# A nanobody against a helical face of a Helicobacter CinA domain protein

The surface covered by this nanobody was mostly helical, with a patch of leucine and tyrosine side chains, several glutamates, a lysine and a few polar amides. It belonged to a CinA C-terminal domain-containing protein from an unclassified Helicobacter. All structures were computed, and each mutation's effect was inferred from the predicted interface rather than measured.

Target sequence: MREDLSKIVIEIFKKSNQTLSIAESCTGGLLSYQFTKISGASNVFVGSVVSYQNLAKMKILGVKKELLDLYSPYSNEVIEAMLQGIMNLTDSTFGLATSGLASGSNFRDIKVGDVFIGFKERNKDSIIIKKEFKGSREEVQLSASNVAIELLYNNIDKKY

Starting nanobody: QVQLQESGGGLVQPGGSLRLSCAASGSTIRNYLVGWYRQAPGKQREPVAISSIRARPAYAEPVKGRFTISRDNAQNKVYLQMNSLKPEDTAVYYCWLYNIRISKESWGQGTQVTVSS

Folding the sequences together gives this model.
Amino acid sequence: MREDLSKIVIEIFKKSNQTLSIAESCTGGLLSYQFTKISGASNVFVGSVVSYQNLAKMKILGVKKELLDLYSPYSNEVIEAMLQGIMNLTDSTFGLATSGLASGSNFRDIKVGDVFIGFKERNKDSIIIKKEFKGSREEVQLSASNVAIELLYNNIDKKY
Amino acid sequence: QVQLQESGGGLVQPGGSLRLSCAASGSTIRNYLVGWYRQAPGKQREPVAISSIRARPAYAEPVKGRFTISRDNAQNKVYLQMNSLKPEDTAVYYCWLYNIRISKESWGQGTQVTVSS
């Protein structure tokens, strides 16, 4: 994880009075950590949920069971629900979400290393991408976290 | 407030087809997830087919390849084309809309589908 992008986002959001919340699954808290390790993060980062199992997605983030069953946890539809869930809980102006297979066995048409990553600004359409990472479980988790931060950085207003 | 009205149910022989329609009023369905659920006698209501906001369909395993969900955002309608019907498909079928942003669902009154000789 490159510390400079997370730090840059925190500085931008501090100046613009923007806030961030994160709904993680396969990244396990690693994505959230990339913000909380930076001094001053509490001015920007509201909080996060690690919704590792489907039950947590349902109970904490309000993801409908039928979305998980029919689209699977590894889908644009579940990422959208996770983004809406975390931003509703925290009232943040921005959100990130991750869900995918860091290791183990393939699931339907989703292969090990596939991760869906979502970005949302309040009142705007979400941006959701699927990435196919290689490597160990930990390498996939880190790569997905890096891409999520890049997605956020690339889609926010940098002028203040 | 969204109001939903289903139509198209009825009695059909095994192997037959039916097309269910759901008319929505009170709001555009453009920004909703839409779907169909069913409830067979003595069973819990279960999802059959969902179409996402971006109109991507998903199906329960027992109906894959036989049922097709579609949506017409301009006419505010949701459809379920049911082919190769089996006695196991006998149920009350409900139209469903879900506003994901506010976590609010709306249900129709249901339409009976009976598959019998």

Numbering ran sequentially along each chain, not by an antibody scheme. In the starting model, the binder's P47, I50 and A58 covered the target's L70 and Y71 patch, while its R54 and R56 paired with target E80 and E77. The third binding loop, CDR3, reached target K64, Q84 and N88. Each variant was made by mutating the template, the best nanobody up to that point.

## CDR2 beside the target's Y71 and E77

The first variant combined S to D at position 52 with R to E at position 56, and was predicted to bind far worse. Both original residues had made backbone hydrogen bonds with target Y71 and polar contacts with target E77. The new carboxylates may have been repelled by E77, but the variant could not be placed reliably enough to tell. The starting design remained the template.

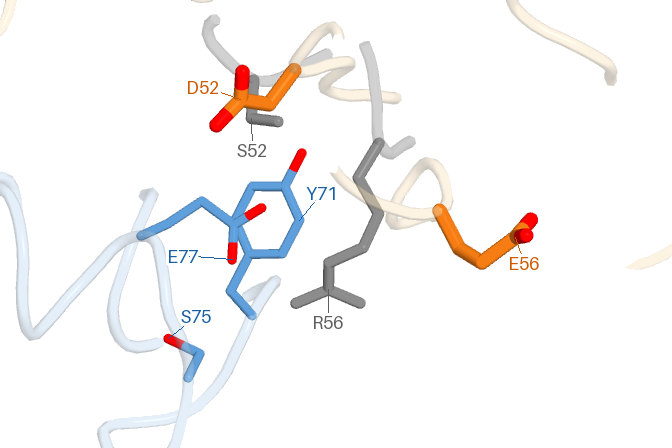
S to D at position 52 and R to E at position 56 near target Y71, S75 and E77, with old side chains gray, new ones orange and target residues blue. Only one of the repeated predictions is pictured each time, with dashes for its possible hydrogen bonds; the discussion ignores those that don't recur across predictions.

Changing P to T at position 57 gave an expected stronger binder, which became the template. Either residue only grazed target Y71, but the binder's neighboring R56 gained packing against target E77. Removing proline's ring may have let the backbone settle more favorably.

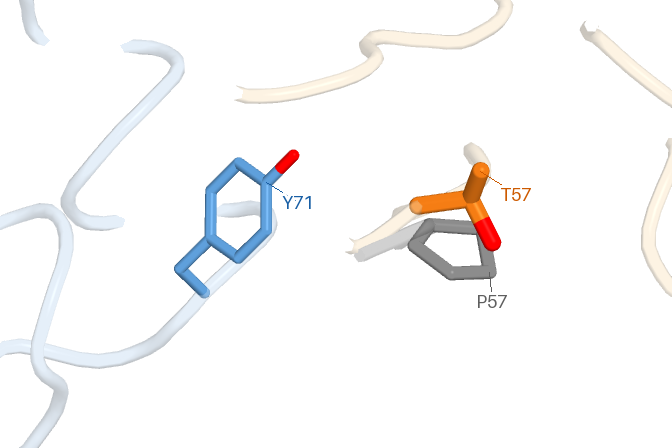
P to T at position 57, beside target Y71.

With S to R at position 51 and T to Y at position 57, predicted binding was far worse. Both positions lost their marginal contact with target Y71; R51 found no lasting partner, and Y57 merely brushed target L70. The nanobody shifted, gaining some packing but losing that of its P47 on target E66 and L70, along with I50's backbone hydrogen bond with target Y71. The added bulk may have been incompatible with the original seating.

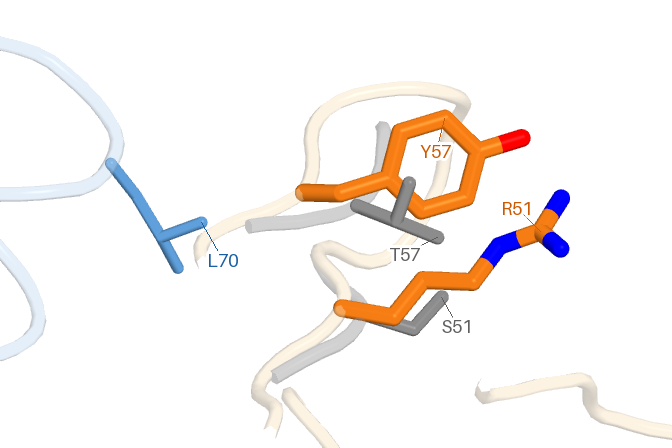
T to Y at position 57 and S to R at position 51, with target L70 and the old binder overlaid on the new pose.

## CDR3 and its neighbors along the helices

The mutation I to L at position 100 left predicted binding about the same and was not kept. Leucine still lay against target A81 and Q84, though no longer E80, and the binder's R54 gained a hydrogen bond to target S126. The site apparently accepted either branched hydrocarbon.

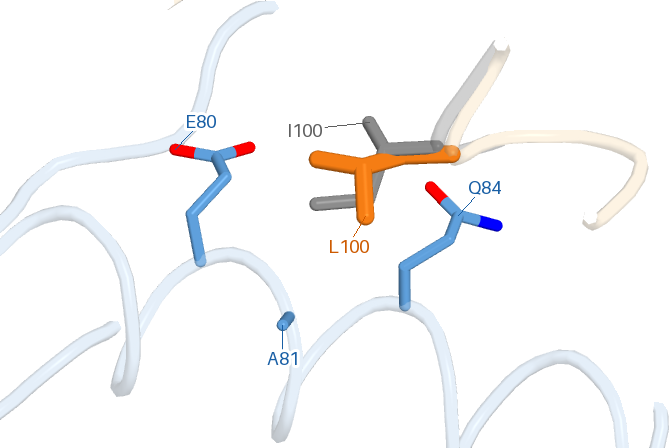
I to L at position 100, with target E80, A81 and Q84.

A variant carrying T to R at position 57 and W to Y at position 96 was expected to be a much weaker binder. Position 57 lost its light touch on target Y71, position 96 traded a glancing contact with target E66 for one with K64, and binder I100 came off target E80. These small changes did not explain so large a decline.

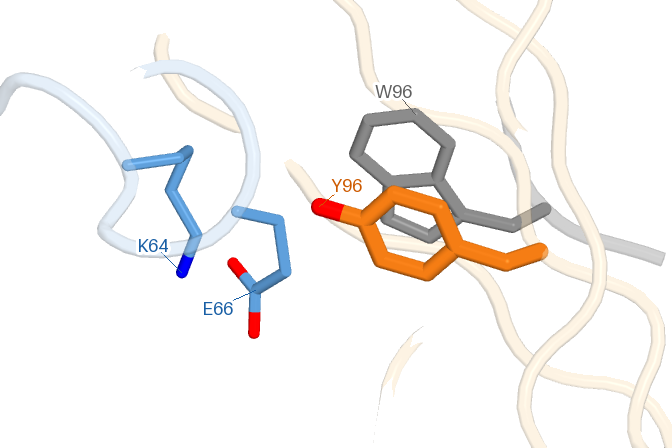
W to Y at position 96, near target K64 and E66.

Pairing Y to F at position 59 with R to S at position 101 made little difference to predicted binding, and the template stood. Either ring only skimmed target L70. Serine preserved the backbone hydrogen bond with target N88, which suggested that the long arginine side chain was dispensable.

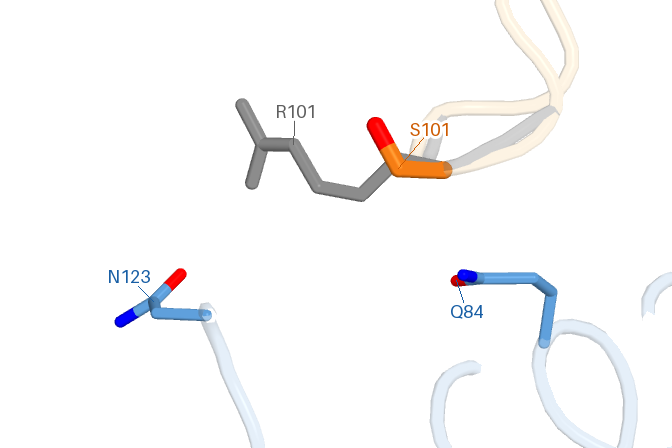
R to S at position 101, with target Q84 and N123.

## The surface from the target's E77 to N88

Together, L to Y at position 33 and I to L at position 100 produced a nanobody predicted to bind better, and both were carried forward. Y33 retained the packing on target L67 and extended it to E77, although binder S52 lost its hydrogen bond to that glutamate. L100 covered target E80, A81 and Q84 as isoleucine had. Since the mutation at 100 had been neutral alone, the gain probably depended on the longer reach of tyrosine.

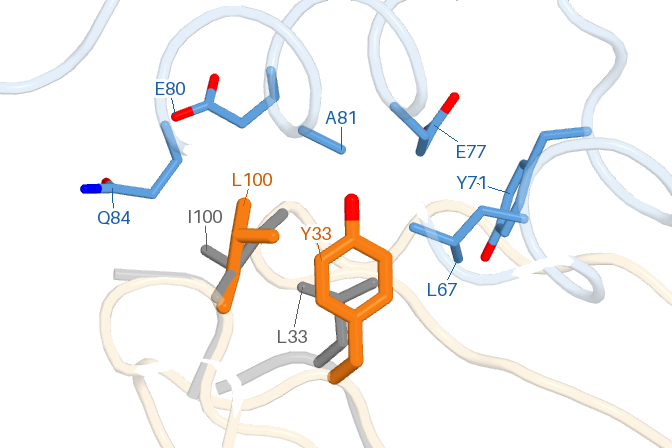
I to L at position 100 and L to Y at position 33, among target L67, Y71, E77, E80, A81 and Q84.

The next variant, I to R at position 53 with S to Q at position 103, was expected to be a stronger binder and became the template. Where isoleucine had lacked a stable contact, R53 formed salt bridges with target E80 and D125. Where serine had scarcely reached target N88, Q103 hydrogen-bonded to it and to the backbone of target L61. Binder Y33 also gained a hydrogen bond to target E80, while S52 and R101 lost some packing. Both longer side chains found complementary partners, so neither could be credited alone.

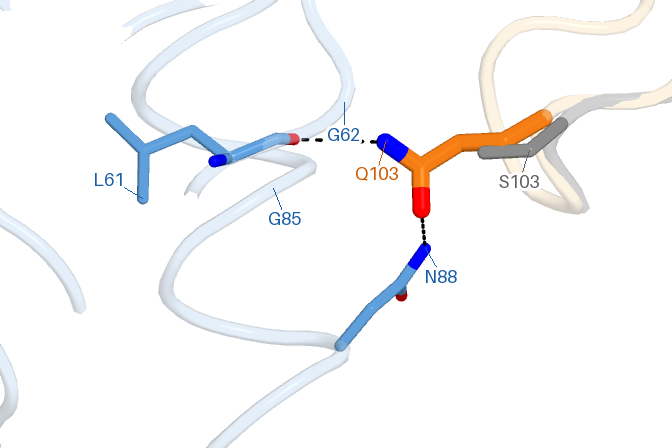
S to Q at position 103, with target L61, G62, G85 and N88.

## The stretch from the target's K64 to Y71

Combining A to I at position 58 with Y to F at position 98 made predicted binding far worse. Position 58 still rested on target L70 and Y71, and position 98 on target K64, so the contacts offered no explanation. Crowding by isoleucine and loss of the tyrosine hydroxyl were both possible causes.

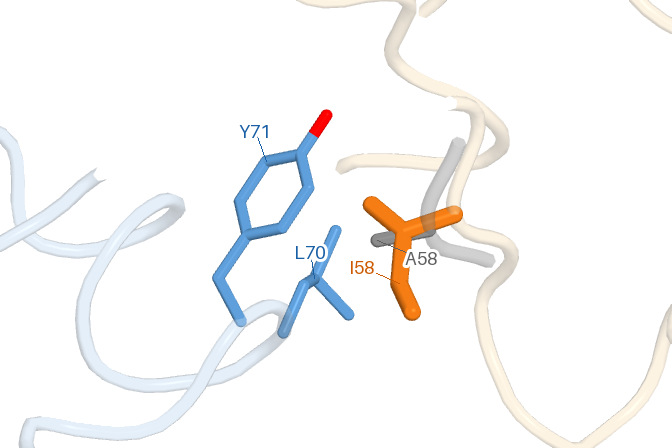
A to I at position 58, against target L70 and Y71.

After S to A at position 52 and W to R at position 96, the nanobody was expected to be a far weaker binder. R96 formed a salt bridge with target E66, which tryptophan had hardly reached, and binder R54 gained one with target D125. However, position 52 lost its backbone hydrogen bond with target Y71, and binder R53 lost its bridge to target E80. New charge pairs apparently could not offset a disturbed CDR2, the loss of a large aromatic ring, or both.

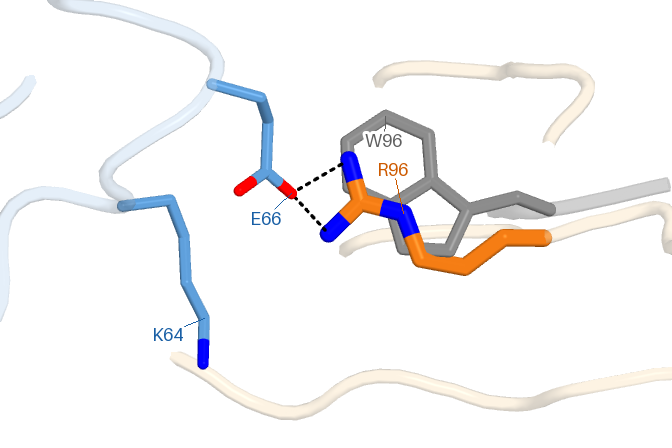
W to R at position 96, near target K64 and E66.

## CDR2 from position 54 to 56

Predicted binding held level with A to G at position 55 and K to T at position 104, and neither was retained. These positions made no persistent contact with the target before or after.

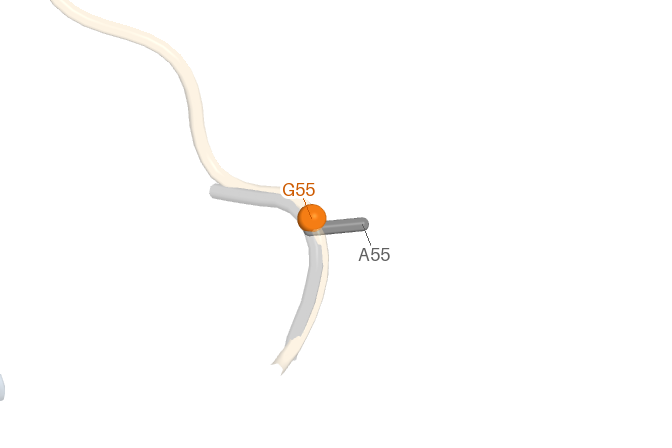
A to G at position 55, with no target residue close enough to draw.

The variant with R to H at position 56 and Q to L at position 103 was predicted to bind worse. Histidine kept the backbone hydrogen bond with target Y71 and packed against Y71 and E77, but a hydrogen bond replaced the salt bridge to E77. Leucine, lacking an amide, lost glutamine's hydrogen bonds to target L61 and N88. Either change could have contributed.

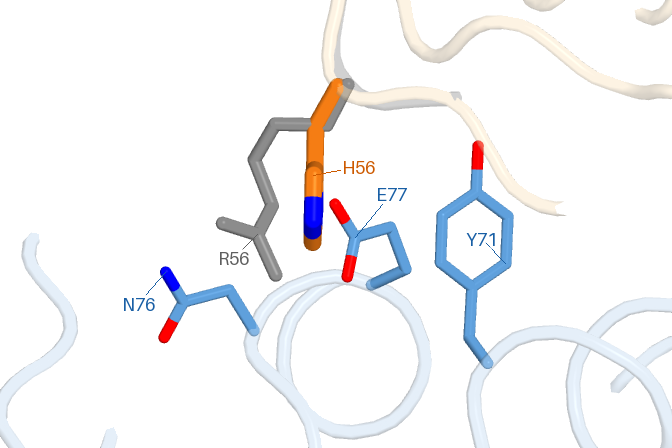
R to H at position 56, with target Y71, N76 and E77.

On its own, R to G at position 54 had no clear effect on predicted binding and was not adopted. The arginine had only skirted target D125 and S126, and glycine held no contact. Binder R53 lost its bridge to D125, perhaps offset by new packing of Y33 and S52 on target E80 and E77, respectively.

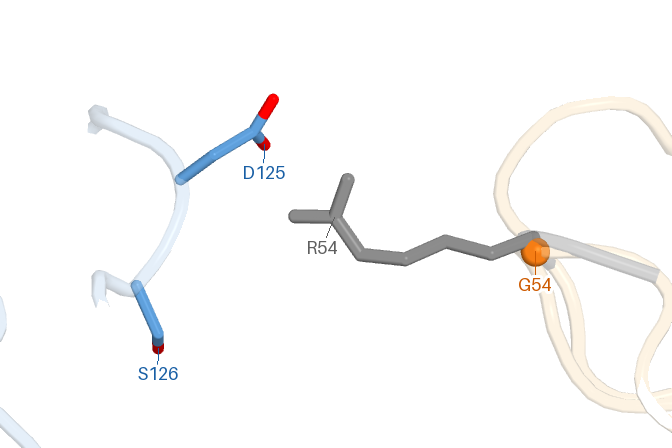
R to G at position 54, near target D125 and S126.

## Side chains around the target's L67, L70 and Y71

Introducing I to S at position 50 and R to Y at position 53 yielded an expected weaker binder. Serine added a hydrogen bond to target Y71 but gave up isoleucine's packing on E66 and L70. Tyrosine offered a hydrogen bond to target E80 in place of arginine's salt bridges. The binder's Y33 also lost its hydrogen bond to E80, and its Y37 and P47 lost contacts with E66. Reduced nonpolar cover and lost charge pairing were both plausible causes.

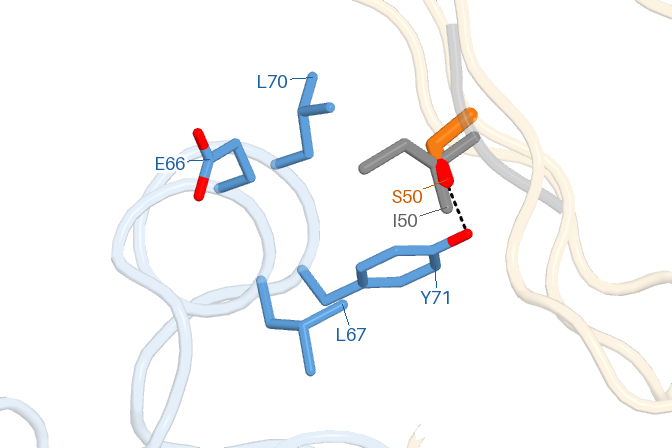
I to S at position 50, with target E66, L67, L70 and Y71.

Tested alone, R to E at position 56 was predicted to bind about as well as the template, which stayed in place. The salt bridge and packing with target E77 vanished, while the backbone hydrogen bond with target Y71 survived. The bridge therefore seemed dispensable here, pointing to L103 as the likelier liability in the histidine variant. It also cast suspicion on D52 in the first variant, although that template had differed.

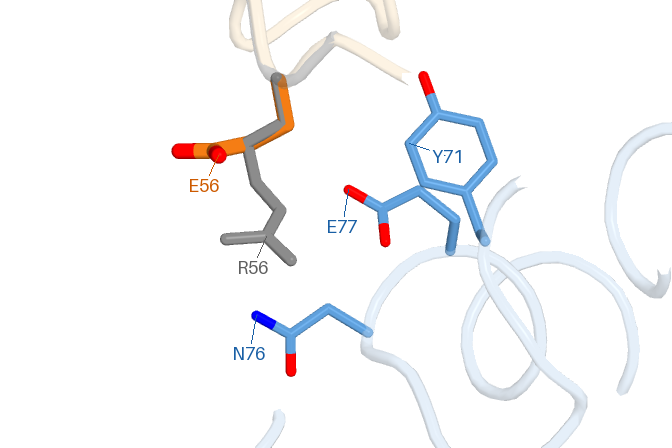
R to E at position 56, with target Y71, N76 and E77.

The mutation Y to P at position 33 led to far worse predicted binding. Proline replaced neither the packing on target L67 and E77 nor the hydrogen bond to E80, and it may also have strained the backbone. Binder S52 regained contacts with E77, but Q103 lost its hydrogen bond to target N88.

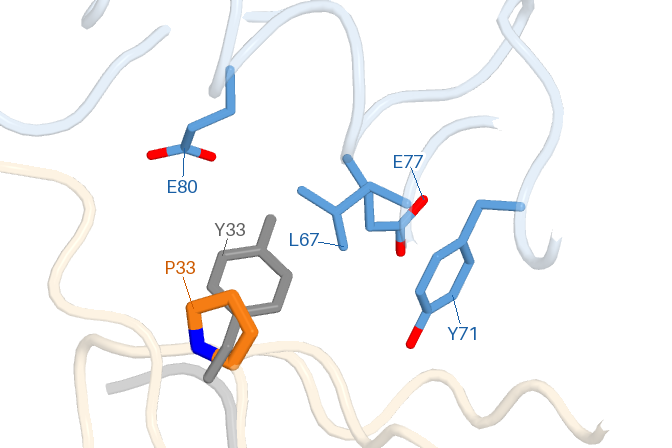
Y to P at position 33, with target L67, Y71, E77 and E80.

With I to V at position 50 and R to K at position 54, expected binding was essentially unchanged, and the template was kept. Valine no longer reached target E66 but preserved the packing on L70 and Y71 and the backbone hydrogen bond; binder P47 slipped off L70. Lysine lost arginine's faint contacts with target D125 and S126. A smaller nonpolar side chain seemed sufficient at position 50.

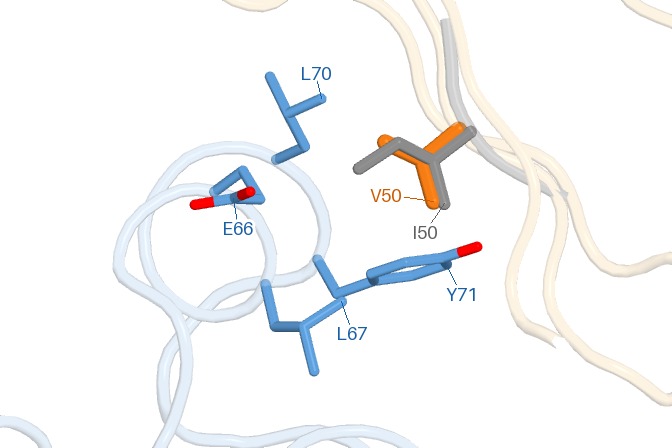
I to V at position 50, with target E66, L67, L70 and Y71.

## The whole interface

The best design was predicted to bind far better than the start, with a confidently modelled interface. It carried L to Y at position 33, I to R at position 53, P to T at position 57, I to L at position 100 and S to Q at position 103.

Final nanobody: QVQLQESGGGLVQPGGSLRLSCAASGSTIRNYYVGWYRQAPGKQREPVAISSRRARTAYAEPVKGRFTISRDNAQNKVYLQMNSLKPEDTAVYYCWLYNLRIQKESWGQGTQVTVSS

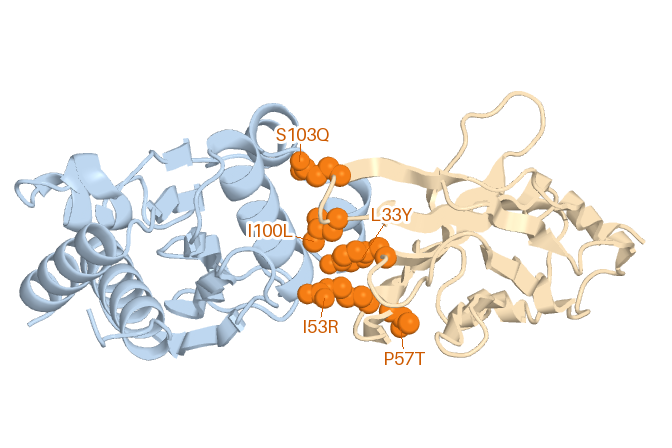
The final complex, with the target pale blue, the binder pale orange and side chains that differ from the start as orange spheres.

The predictions favored nonpolar cover over the target's L70 and Y71, from I or V at binder position 50 alongside P47 and a small A58, with backbone hydrogen bonds tying CDR2 to Y71. Binder Y37 held target E66, and Y98 and E105 held K64. Around that center, the preferred binder had tyrosine at 33 spanning target L67, E77 and E80, and I or L at 100. Threonine outperformed proline at 57. Arginine at 53, facing target E80 and D125, and glutamine at 103, facing L61 and N88, were favored as a pair.

Binder positions 54, 55, 56, 59, 101 and 104 each tolerated at least one replacement. The predictions disfavored proline at 33 and, though only in paired mutations, replacing S52 or W96, adding bulk at 51, 57 or 58, serine at 50, and leucine at 103. A salt bridge alone was a poor guide: one was lost at no evident cost, while others appeared in a variant predicted to bind far worse.